Target, a CENP-V/GFA domain-containing protein from Pseudomonadota: MSKEITGGCCCGSVAFKLKDEFAKFFFCHCEQCRKLTGSAHASNLFTAPDNIEWLKGEDKTKRYQHPTRSFAKVFCTDCGSGLPYLTTSGRFLIVPAGSLNEEPSKSLDAQIFCEEQADWHRIGETAKRVEGFDR

Starting antibody Fv: VH: EVQLVESGGGVVQPGRSLRLSCAASEFDFSSYYMHWVRQAPGKGLEWVALIGRKNSFKYYADSVKGRFTISRDNSKNTLYLQMNSLRAEDTAVYYCARDDYGKSRFSWAMDVWGQGTTVTVSS VL: EIVMTQSPAFMSATPGDKVNISCKASQDIEKYLNWYQQKPGEAAIFIIQEATKLGPGISPRFSGSGYGTDFTLTINNIESEDAAYYFCLQTDTLPFTFGGGTKVEIK

Folding the sequences together gives this model.
């Protein structure tokens, strides 16, 4: 039996659990994913569309559906955190890896749309590494 | 052998309700997605509903949405279809089917079907 | 919803013939097209998944092709036991939709 992994939003209003059973794990560097996350890439796990149980706060989630592309996001209305969402087709549940409280067993399969990668991310990987704020 | 056996069909008047059952045996019922599919007399197949492996993730054809409810009881290895506000156009043989999703591929395949139960809606 | 159009609605074939059945989707469904066989008074039998992949125990006389909107089921060296209705089903997007069916008779 696969173990259960829990997750939720930053503010604690939304919580869920799912089985650690993922088909794919991608970092997507496309412009759309960068805008929706406010970050260098999305970190998307793909699993069965029924692989979720909302433990609390499902009524505090909202879906954004892109008007012309097969692209969506679900987020906490209290804090904006990205949360699991069904693909437009209903074929997969997409799980933002950062929404999980435990590490998934699935290894990263690929980074995709790397031609759209942000230069500040690529160049920034050479910046010094510190613990916490650099004072 | 893997078996699905539907029951609960019959003759009912328009506006009435009927509950179909599908008994599963010889496989791990709780690990499979399940469907209902129907076929009106002399007509083709029509997909009706899908349910996830838990009693959740439920989707319906537009023709039945709001009137039919798919459900399951994994402790009894049984799938259900509650049909309310029945209409003459709901007259059909109703099949249950299991789906192989996630077993070999992450795509849908109704790989085993029951023999069907007949629902007739007439005055 | 996605409309699936099958052609022809009926056909007759002679044993040994190669038979092609067409299925066309109203929008791009990539590879997500299944084929089913149904003999009169029976439940359907799963033949093909993802346009081209034979189900377990299905005769290699059956094959499928297509991607996007245009799909074909081919029956090579057709036999009398292949007389049946054949249905395509798109599984790209909920709600799933069947084609109207093709009746194949063997003379």
């Amino acid at each position: 039996m696969s173990k259960e992994i829990t997750g939720g939003c930053c503010c604690g209003s939304v919580a869920f659990k799912l089985k650690d059973e993922f088909a794919k794990f991608f970092f997507c560097h496309c412009e759309q994913c960068r805008k929706l996350t406010g970050s260098a890439h999305a970190s998307n796990l793909f699993t069965a569309p029924d692989n979720i149980e909302w433990l609390k706060g499902e009524d505090k989630t909202k879906r954004y559906q892109h008007p012309t592309r097969s692209f969506a996001k679900v987020f906490c209305t209290d804090c904006g955190s990205g949360l699991p969402y069904l693909t437009t087709s209903g074929r997969f549940l997409i799980v933002p890896a950062g929404s999980l409280n435990e590490e998934p067993s699935k290894s990263l399969d690929a980074q995709i749309f790397c031609e759209e990668q942000a230069d500040w991310h690529r160049i920034g990987e050479t910046a010094k590494r510190v613990e916490g704020f650099d004072r | 052998e893997v078996q699905l056996v539907e029951s609960g069909g019959g003759v009912v008047q328009p506006g009435r309700s009927l509950r179909l059952s599908c008994a599963a045996s010889e496989f791990d019922f709780s690990s499979y997605y399940m469907h209902w599919v129907r076929q009106a007399p002399g007509k083709g197949l029509e997909w009706v509903a899908l349910i996830g492996r838990k009693n959740s993730f439920k989707y319906y054809a537009d023709s039945v949405k709001g009137r039919f409810t798919i459900s399951r009881d994994n402790s009894k290895n049984t799938l259900y279809l509650q049909m309310n506000s029945l209409r003459a156009e709901d007259t059909a043989v109703y099949y249950c089917a299991r789906d192989d999703y996630g077993k070999s591929r992450f795509s849908w395949a109704m790989d085993v079907w029951g023999q069907g139960t007949t629902v007739t809606v007439s005055s | 919803e996605i409309v699936m159009t099958q052609s022809p609605a009926f056909m007759s074939a002679t044993p040994g013939d190669k038979v092609n059945i067409s299925c066309k989707a109203s929008q791009d469904i990539e590879k997500y097209l299944n084929w089913y066989q149904q003999k009169p008074g029976e439940a359907a039998i799963f033949i093909i998944q993802e346009a081209t992949k034979l189900g377990p125990g299905i005769s290699p006389r059956f094959s499928g092709s297509g991607y996007g909107t245009d799909f074909t089921l081919t029956i090579n060296n057709i036999e009398s036991e292949d007389a049946a209705y054949y249905f395509c089903l798109q599984t790209d997007t909920l709600p799933f939709t069947f084609g109207g069916g093709t009746k194949v008779e063997i003379k």

Binder residues are marked HC (heavy chain) or LC (light chain) and numbered sequentially along each chain; unmarked residues belong to the target. All structures, and all verdicts on binding, come from computation rather than measurement.

The site centres on two target loops. At the first, HC Y33, HC F57, HC Y101 and HC W108 surround P49, while D50 hydrogen-bonds with HC Y33 and forms a salt bridge with HC R53. At the second, R91 lies against LC Y32 and pairs with LC D92, and S89 meets LC T93 and LC L94. Nearby, HC F106 rests on A23 and F92.

## Design 1

With HC Y59->W + HC F106->D + LC Y32->F, predicted binding is essentially unchanged. The larger HC W59 packs against L86, which the tyrosine only grazed. HC D106 keeps contact with F92 but loses A23, and LC F32 still lies against R91. A gain and a loss may be cancelling. The starting design remains the parent sequence.

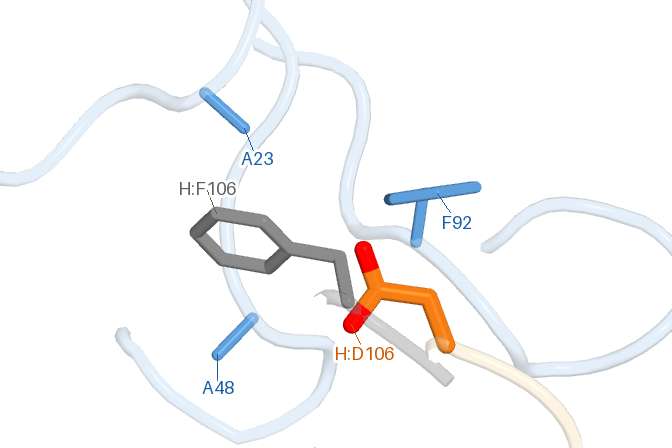
HC F106->D near A23, A48 and F92, with the old side chain gray, the new one orange and target residues blue. In every panel, a dashed line is a polar contact in that particular model; the text goes by what most predictions agree on, which may be fewer bonds.

## Design 2

HC Y101->D + HC F106->Y + LC L94->S greatly reduces predicted binding. The complex cannot be modelled reliably, so only the old contacts offer clues. HC Y101 covered A48 and P49 and hydrogen-bonded to the R91 backbone, and a short, charged aspartate is unlikely to do both. The other edits add polar groups near F92 and S89 and may contribute.

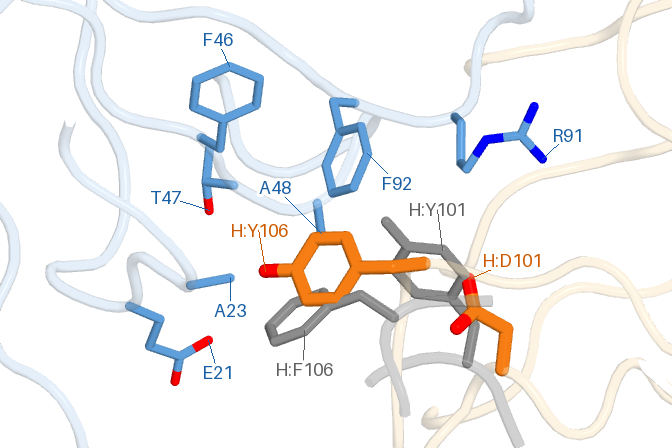
HC F106->Y + HC Y101->D, with A23, A48, R91 and F92.

## Design 3

Under HC Y59->K + HC F106->L + LC Y32->R, predicted binding is reduced. HC L106 adds T47 and A48 to the phenylalanine's contacts, and HC K59 remains at the fringe of L86. However, LC R32 puts a positive charge beside R91, and HC W108 loses P49. Repulsion and lost proline packing plausibly outweigh the leucine's reach.

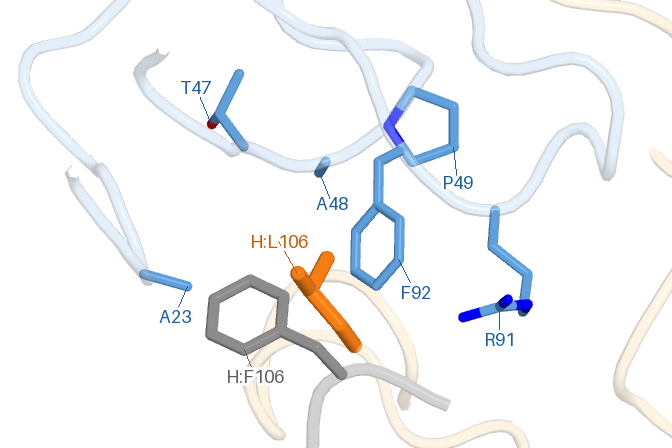
HC F106->L among A23, T47, A48 and F92.

## Design 4

HC R53->I + LC D92->R leaves predicted binding much reduced. HC I53 keeps the hydrogen bond from its backbone to D50, but the salt bridge is gone, as is the one from LC D92 to R91. HC W108 also leaves P49. New hydrogen bonds, from LC R92 to T88 and S89 and from LC Y32 to R91, apparently cannot replace complementary charges on both loops.

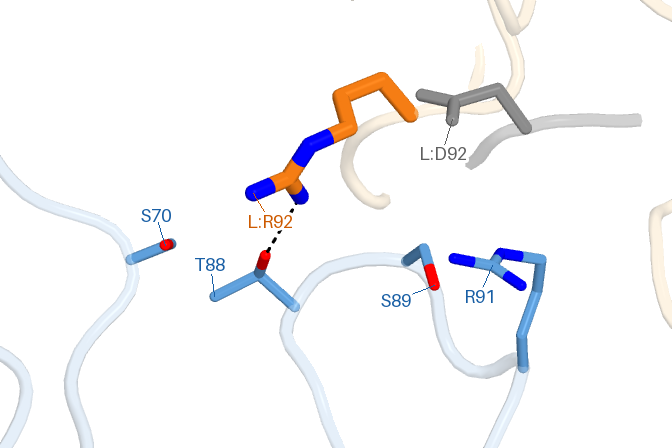
LC D92->R beside T88, S89 and R91.

## Design 5

After HC Y59->H + LC K31->N, predicted binding is improved. Histidine only brushes L86, as tyrosine did, and neither residue at LC 31 makes a lasting target contact. HC F106 now also reaches T47 and A48, but the edited residues' own contacts do not explain the gain. Both edits enter the parent sequence.

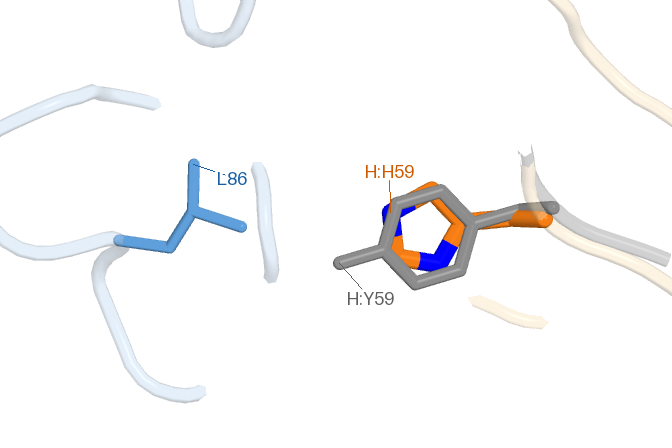
HC Y59->H next to L86.

## Design 6

For HC F106->L + LC Y32->F + LC D92->Q + LC L94->F, predicted binding is sharply reduced. In the current parent, LC Y32 hydrogen-bonds to R91 and LC D92 supplies the countercharge; the edits remove both interactions. HC L106 retains only F92. The backbone bond to S89 shifts from LC 94 to LC Q92, while LC T93 loses S89 and HC Y33 loses its bond to the D50 backbone. The damage is too widespread to assign to one edit.

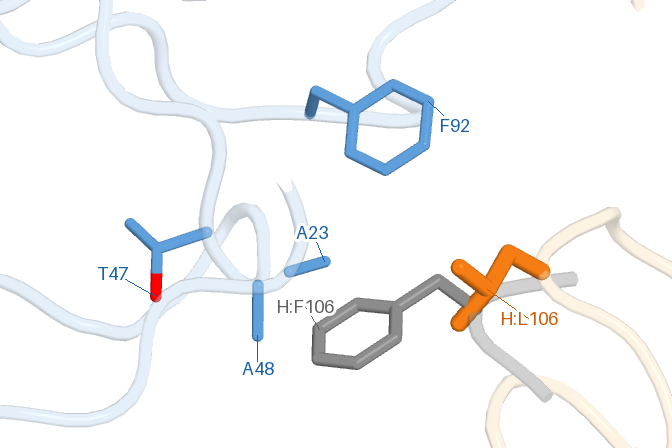
HC F106->L, with A23, T47, A48 and F92.

## Design 7

HC F57->N + HC Y101->I brings a large reduction in predicted binding. No dependable docking emerges. HC F57 spanned P49, D50 and L86, and HC Y101 also touched P49. Aromatic faces stack well against proline, so removing both rings probably undoes its enclosure. Isoleucine also lacks a hydroxyl for the R91 backbone.

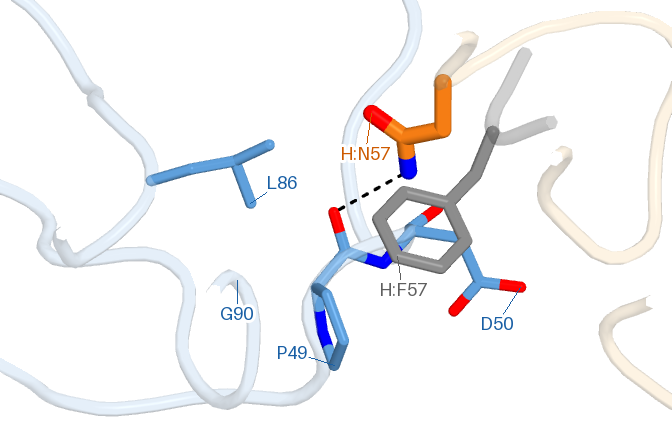
HC F57->N near P49, D50, L86 and G90.

## Design 8

On making HC G52->E + HC R53->P + HC W108->D, predicted binding is greatly reduced, and the binder's placement becomes uncertain. HC G52 sat just off D50, where glutamate would bring bulk and like charge. Proline has neither arginine's charge nor a backbone NH to donate, and aspartate replaces a ring that packed on P49. Any of these could be responsible.

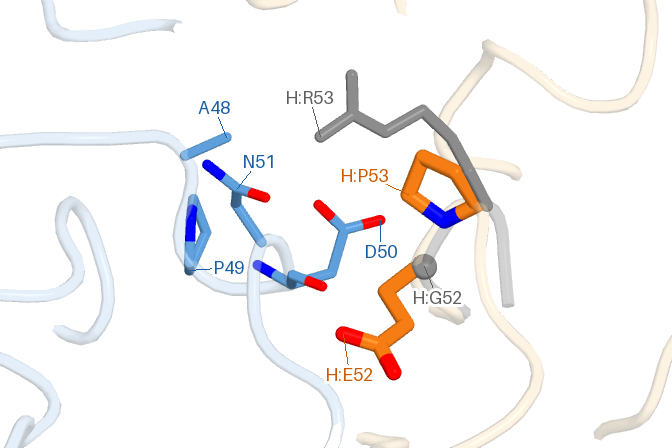
HC R53->P + HC G52->E, overlaid on the parent's pose near P49, D50 and N51.

## Design 9

HC R53->N + HC K54->M + HC F106->Y + LC L94->R reduces predicted binding substantially. The model settles on no reliable arrangement. The first two edits strip positive charge from around D50, including its salt-bridge partner. HC Y106 adds a hydroxyl to a largely nonpolar patch, and LC R94 puts a charge where leucine lay on G90, next to R91. Poorer charge matching is a plausible cause.

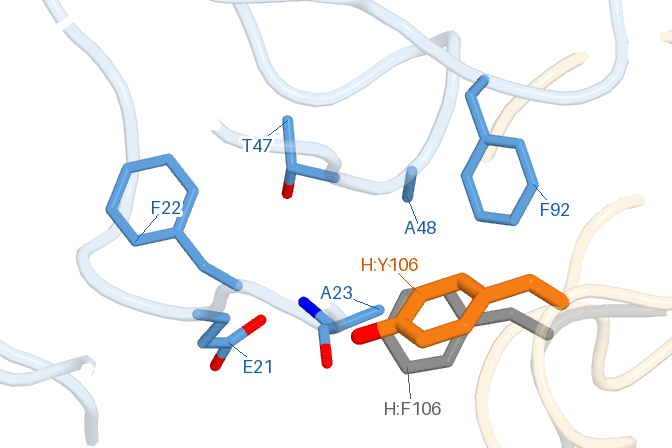
HC F106->Y, overlaid on the parent's pose near A23, T47, A48 and F92.

## Design 10

With HC Y101->P + HC F106->L, predicted binding is strongly reduced. There is no trustworthy complex to inspect. The leucine appeared in designs 3 and 6, both of which still docked, so suspicion falls on the proline. It would constrain the loop and give up the tyrosine's reach from A48 and P49 to R91.

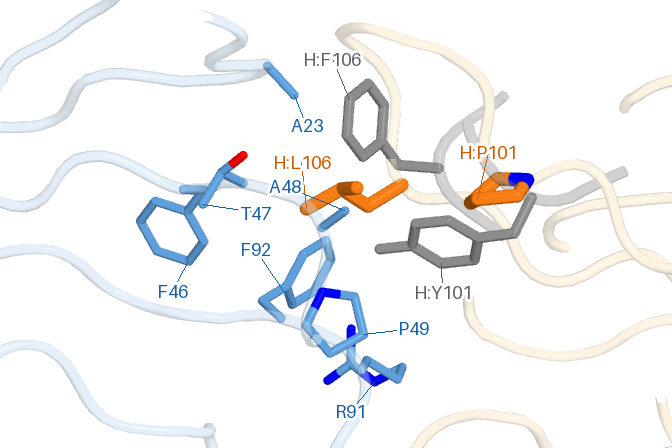
HC F106->L + HC Y101->P, with A48, P49, R91 and F92.

## Design 11

HC F57->Y + HC H59->Y + LC F96->L improves predicted binding. HC Y57 keeps the ring's contacts with P49, D50 and L86 and adds a hydrogen bond to the G90 backbone, linking the two target loops. This is the likeliest source of the gain, though it is not isolated. HC 59 returns to its original tyrosine, still marginal to L86, and LC 96 has no persistent target contact before or after. This becomes the parent sequence, with LC N31 retained.

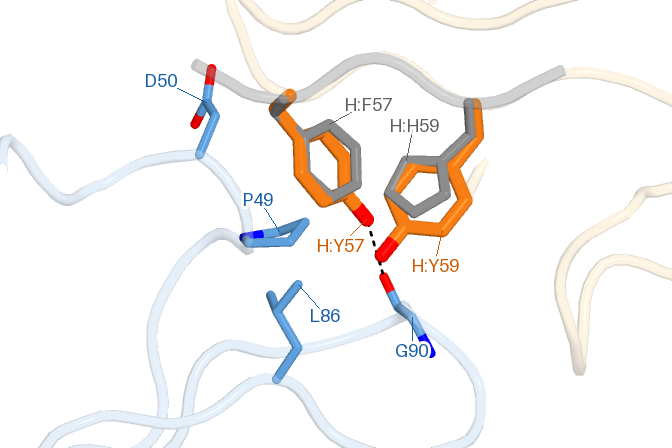
HC F57->Y + HC H59->Y near P49, D50, L86 and G90.

## Design 12

Following HC Y33->F + HC G52->D + HC F106->L, predicted binding is markedly reduced. HC F33 still packs on P49 and D50, but without the hydroxyl it bonds to neither the side chain nor the backbone of D50. HC D52 presses a negative charge against that aspartate, and HC Y57 loses touch with it. HC L106 trades A48 for T47. A new bond from HC K54 to the D50 backbone seems too little compensation.

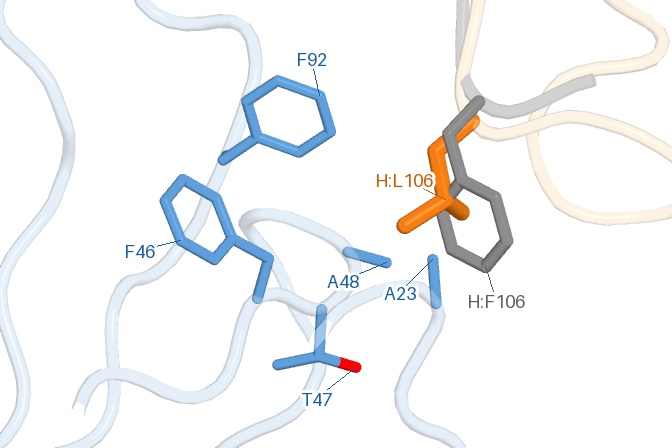
HC F106->L beside A23, T47, A48 and F92.

## Design 13

HC Y33->K + HC G52->V gives greatly reduced predicted binding. The binding orientation is unresolved. Lysine could in principle pair with D50, but it offers no flat ring for P49, and branched valine may crowd the space glycine left open. Opposite charge alone does not appear sufficient here.

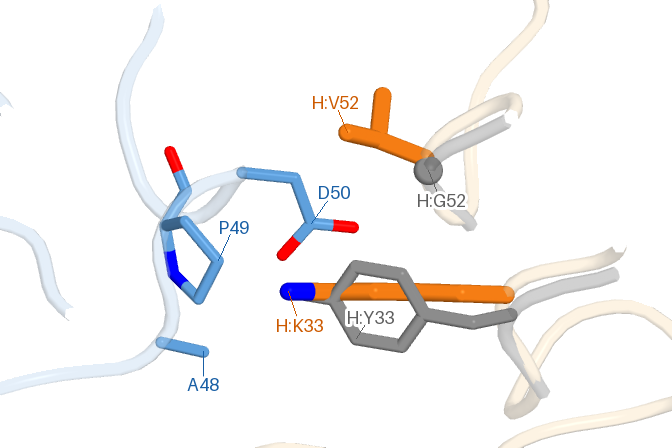
HC Y33->K + HC G52->V, overlaid on the parent's pose near A48, P49 and D50.

## Design 14

With HC W108->Y + LC T91->I, predicted binding is reduced by a wide margin. HC Y108 gains a hydrogen bond to the G90 backbone but gives up the tryptophan's packing on P49, and HC Y33 loses P49 too. LC I91, like the threonine, only skims R91. Uncovering the proline seems to cost more than the new bond returns.

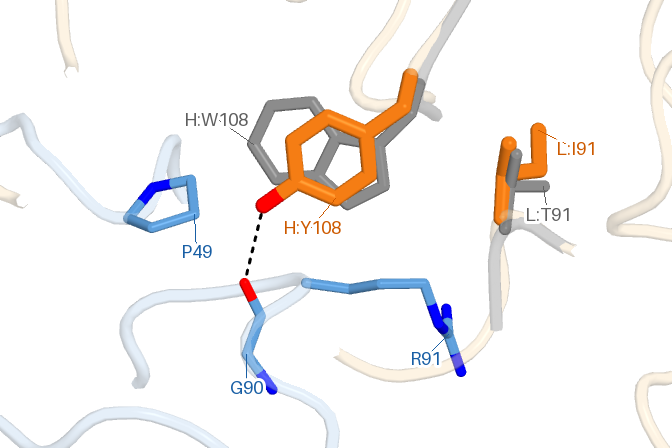
HC W108->Y + LC T91->I, with P49, G90 and R91.

## Design 15

HC Y33->R + HC K54->M + HC Y101->V severely reduces predicted binding. No convincing bound structure results. Both tyrosines combined packing on P49 with hydrogen bonds to the target backbone, which flexible arginine and short valine are unlikely to reproduce. HC K54 was only peripheral to D50, I52 and E53, so its loss probably matters less.

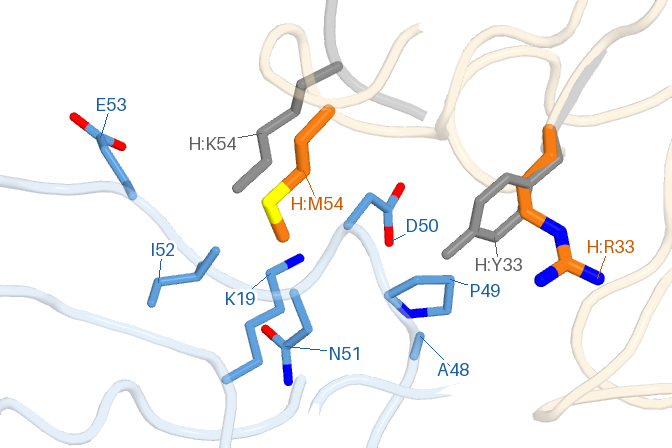
HC K54->M + HC Y33->R, overlaid on the parent's pose near P49, D50, I52 and E53.

## Design 16

For HC G102->I + HC R105->S + LC T91->I + LC D92->E, predicted binding is improved. LC E92 preserves the salt bridge and the bond from its own backbone to R91. HC I102 lightly touches E21 and A48, where glycine had no stable contact, and HC S105, like the arginine, makes none. HC R53 gains a salt bridge to E21, despite nearing the positive K19, and HC F106 also reaches E21. This wider footprint may explain the gain. LC I91 still only skims R91, and its presence here points to HC W108->Y as the problem in design 14. All four edits are kept.

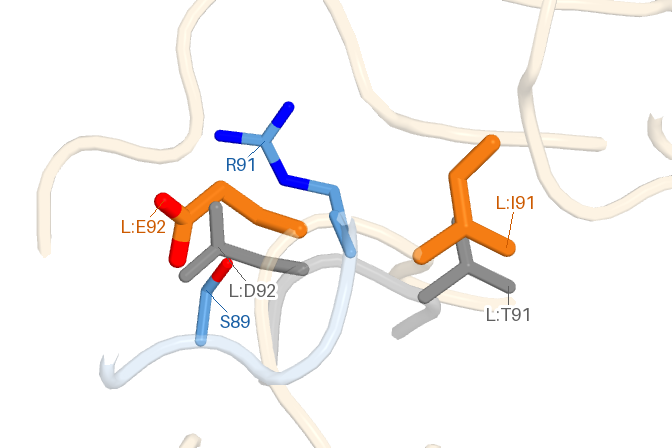
LC D92->E + LC T91->I near S89 and R91.

## What the target wants

Design 16 is the best overall, with a confidently modelled interface and predicted binding greatly improved over the start. It carries HC F57->Y + HC G102->I + HC R105->S + LC K31->N + LC T91->I + LC D92->E + LC F96->L.

Final sequence: VH: EVQLVESGGGVVQPGRSLRLSCAASEFDFSSYYMHWVRQAPGKGLEWVALIGRKNSYKYYADSVKGRFTISRDNSKNTLYLQMNSLRAEDTAVYYCARDDYIKSSFSWAMDVWGQGTTVTVSS VL: EIVMTQSPAFMSATPGDKVNISCKASQDIENYLNWYQQKPGEAAIFIIQEATKLGPGISPRFSGSGYGTDFTLTINNIESEDAAYYFCLQIETLPLTFGGGTKVEIK

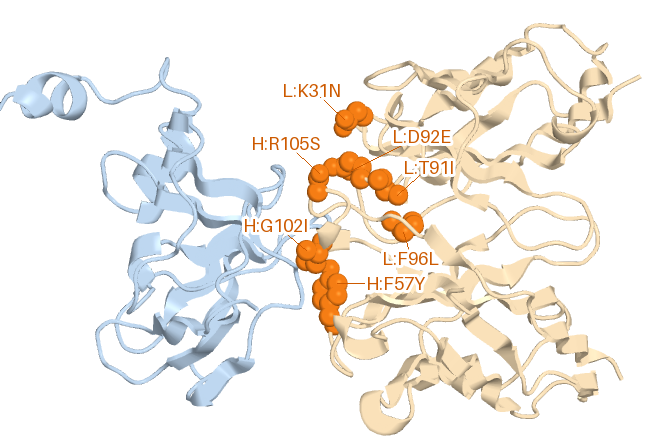
The whole final complex, target pale blue and binder pale orange, with side chains that differ from the start as orange spheres.

The predictions favor an aromatic enclosure for P49: tryptophan at HC 108 and tyrosines at HC 33, HC 57 and HC 101, which also hydrogen-bond to D50, the G90 backbone and the R91 backbone, respectively. They favor matched charges on both loops, with arginine at HC 53 for D50 and E21, and aspartate or glutamate at LC 92 for R91, supported by LC Y32. LC T93 and LC L94 hold the S89–G90 stretch. Phenylalanine at HC 106 covers the patch around A23 and F92, though one design replaces it without a net predicted loss, and HC 59 is permissive.

The predictions argue against removing rings around P49, enlarging HC G52, breaking the salt bridges, or placing like charges beside D50 or R91. Because every design combines edits, these patterns are firmer than the verdict on any single residue.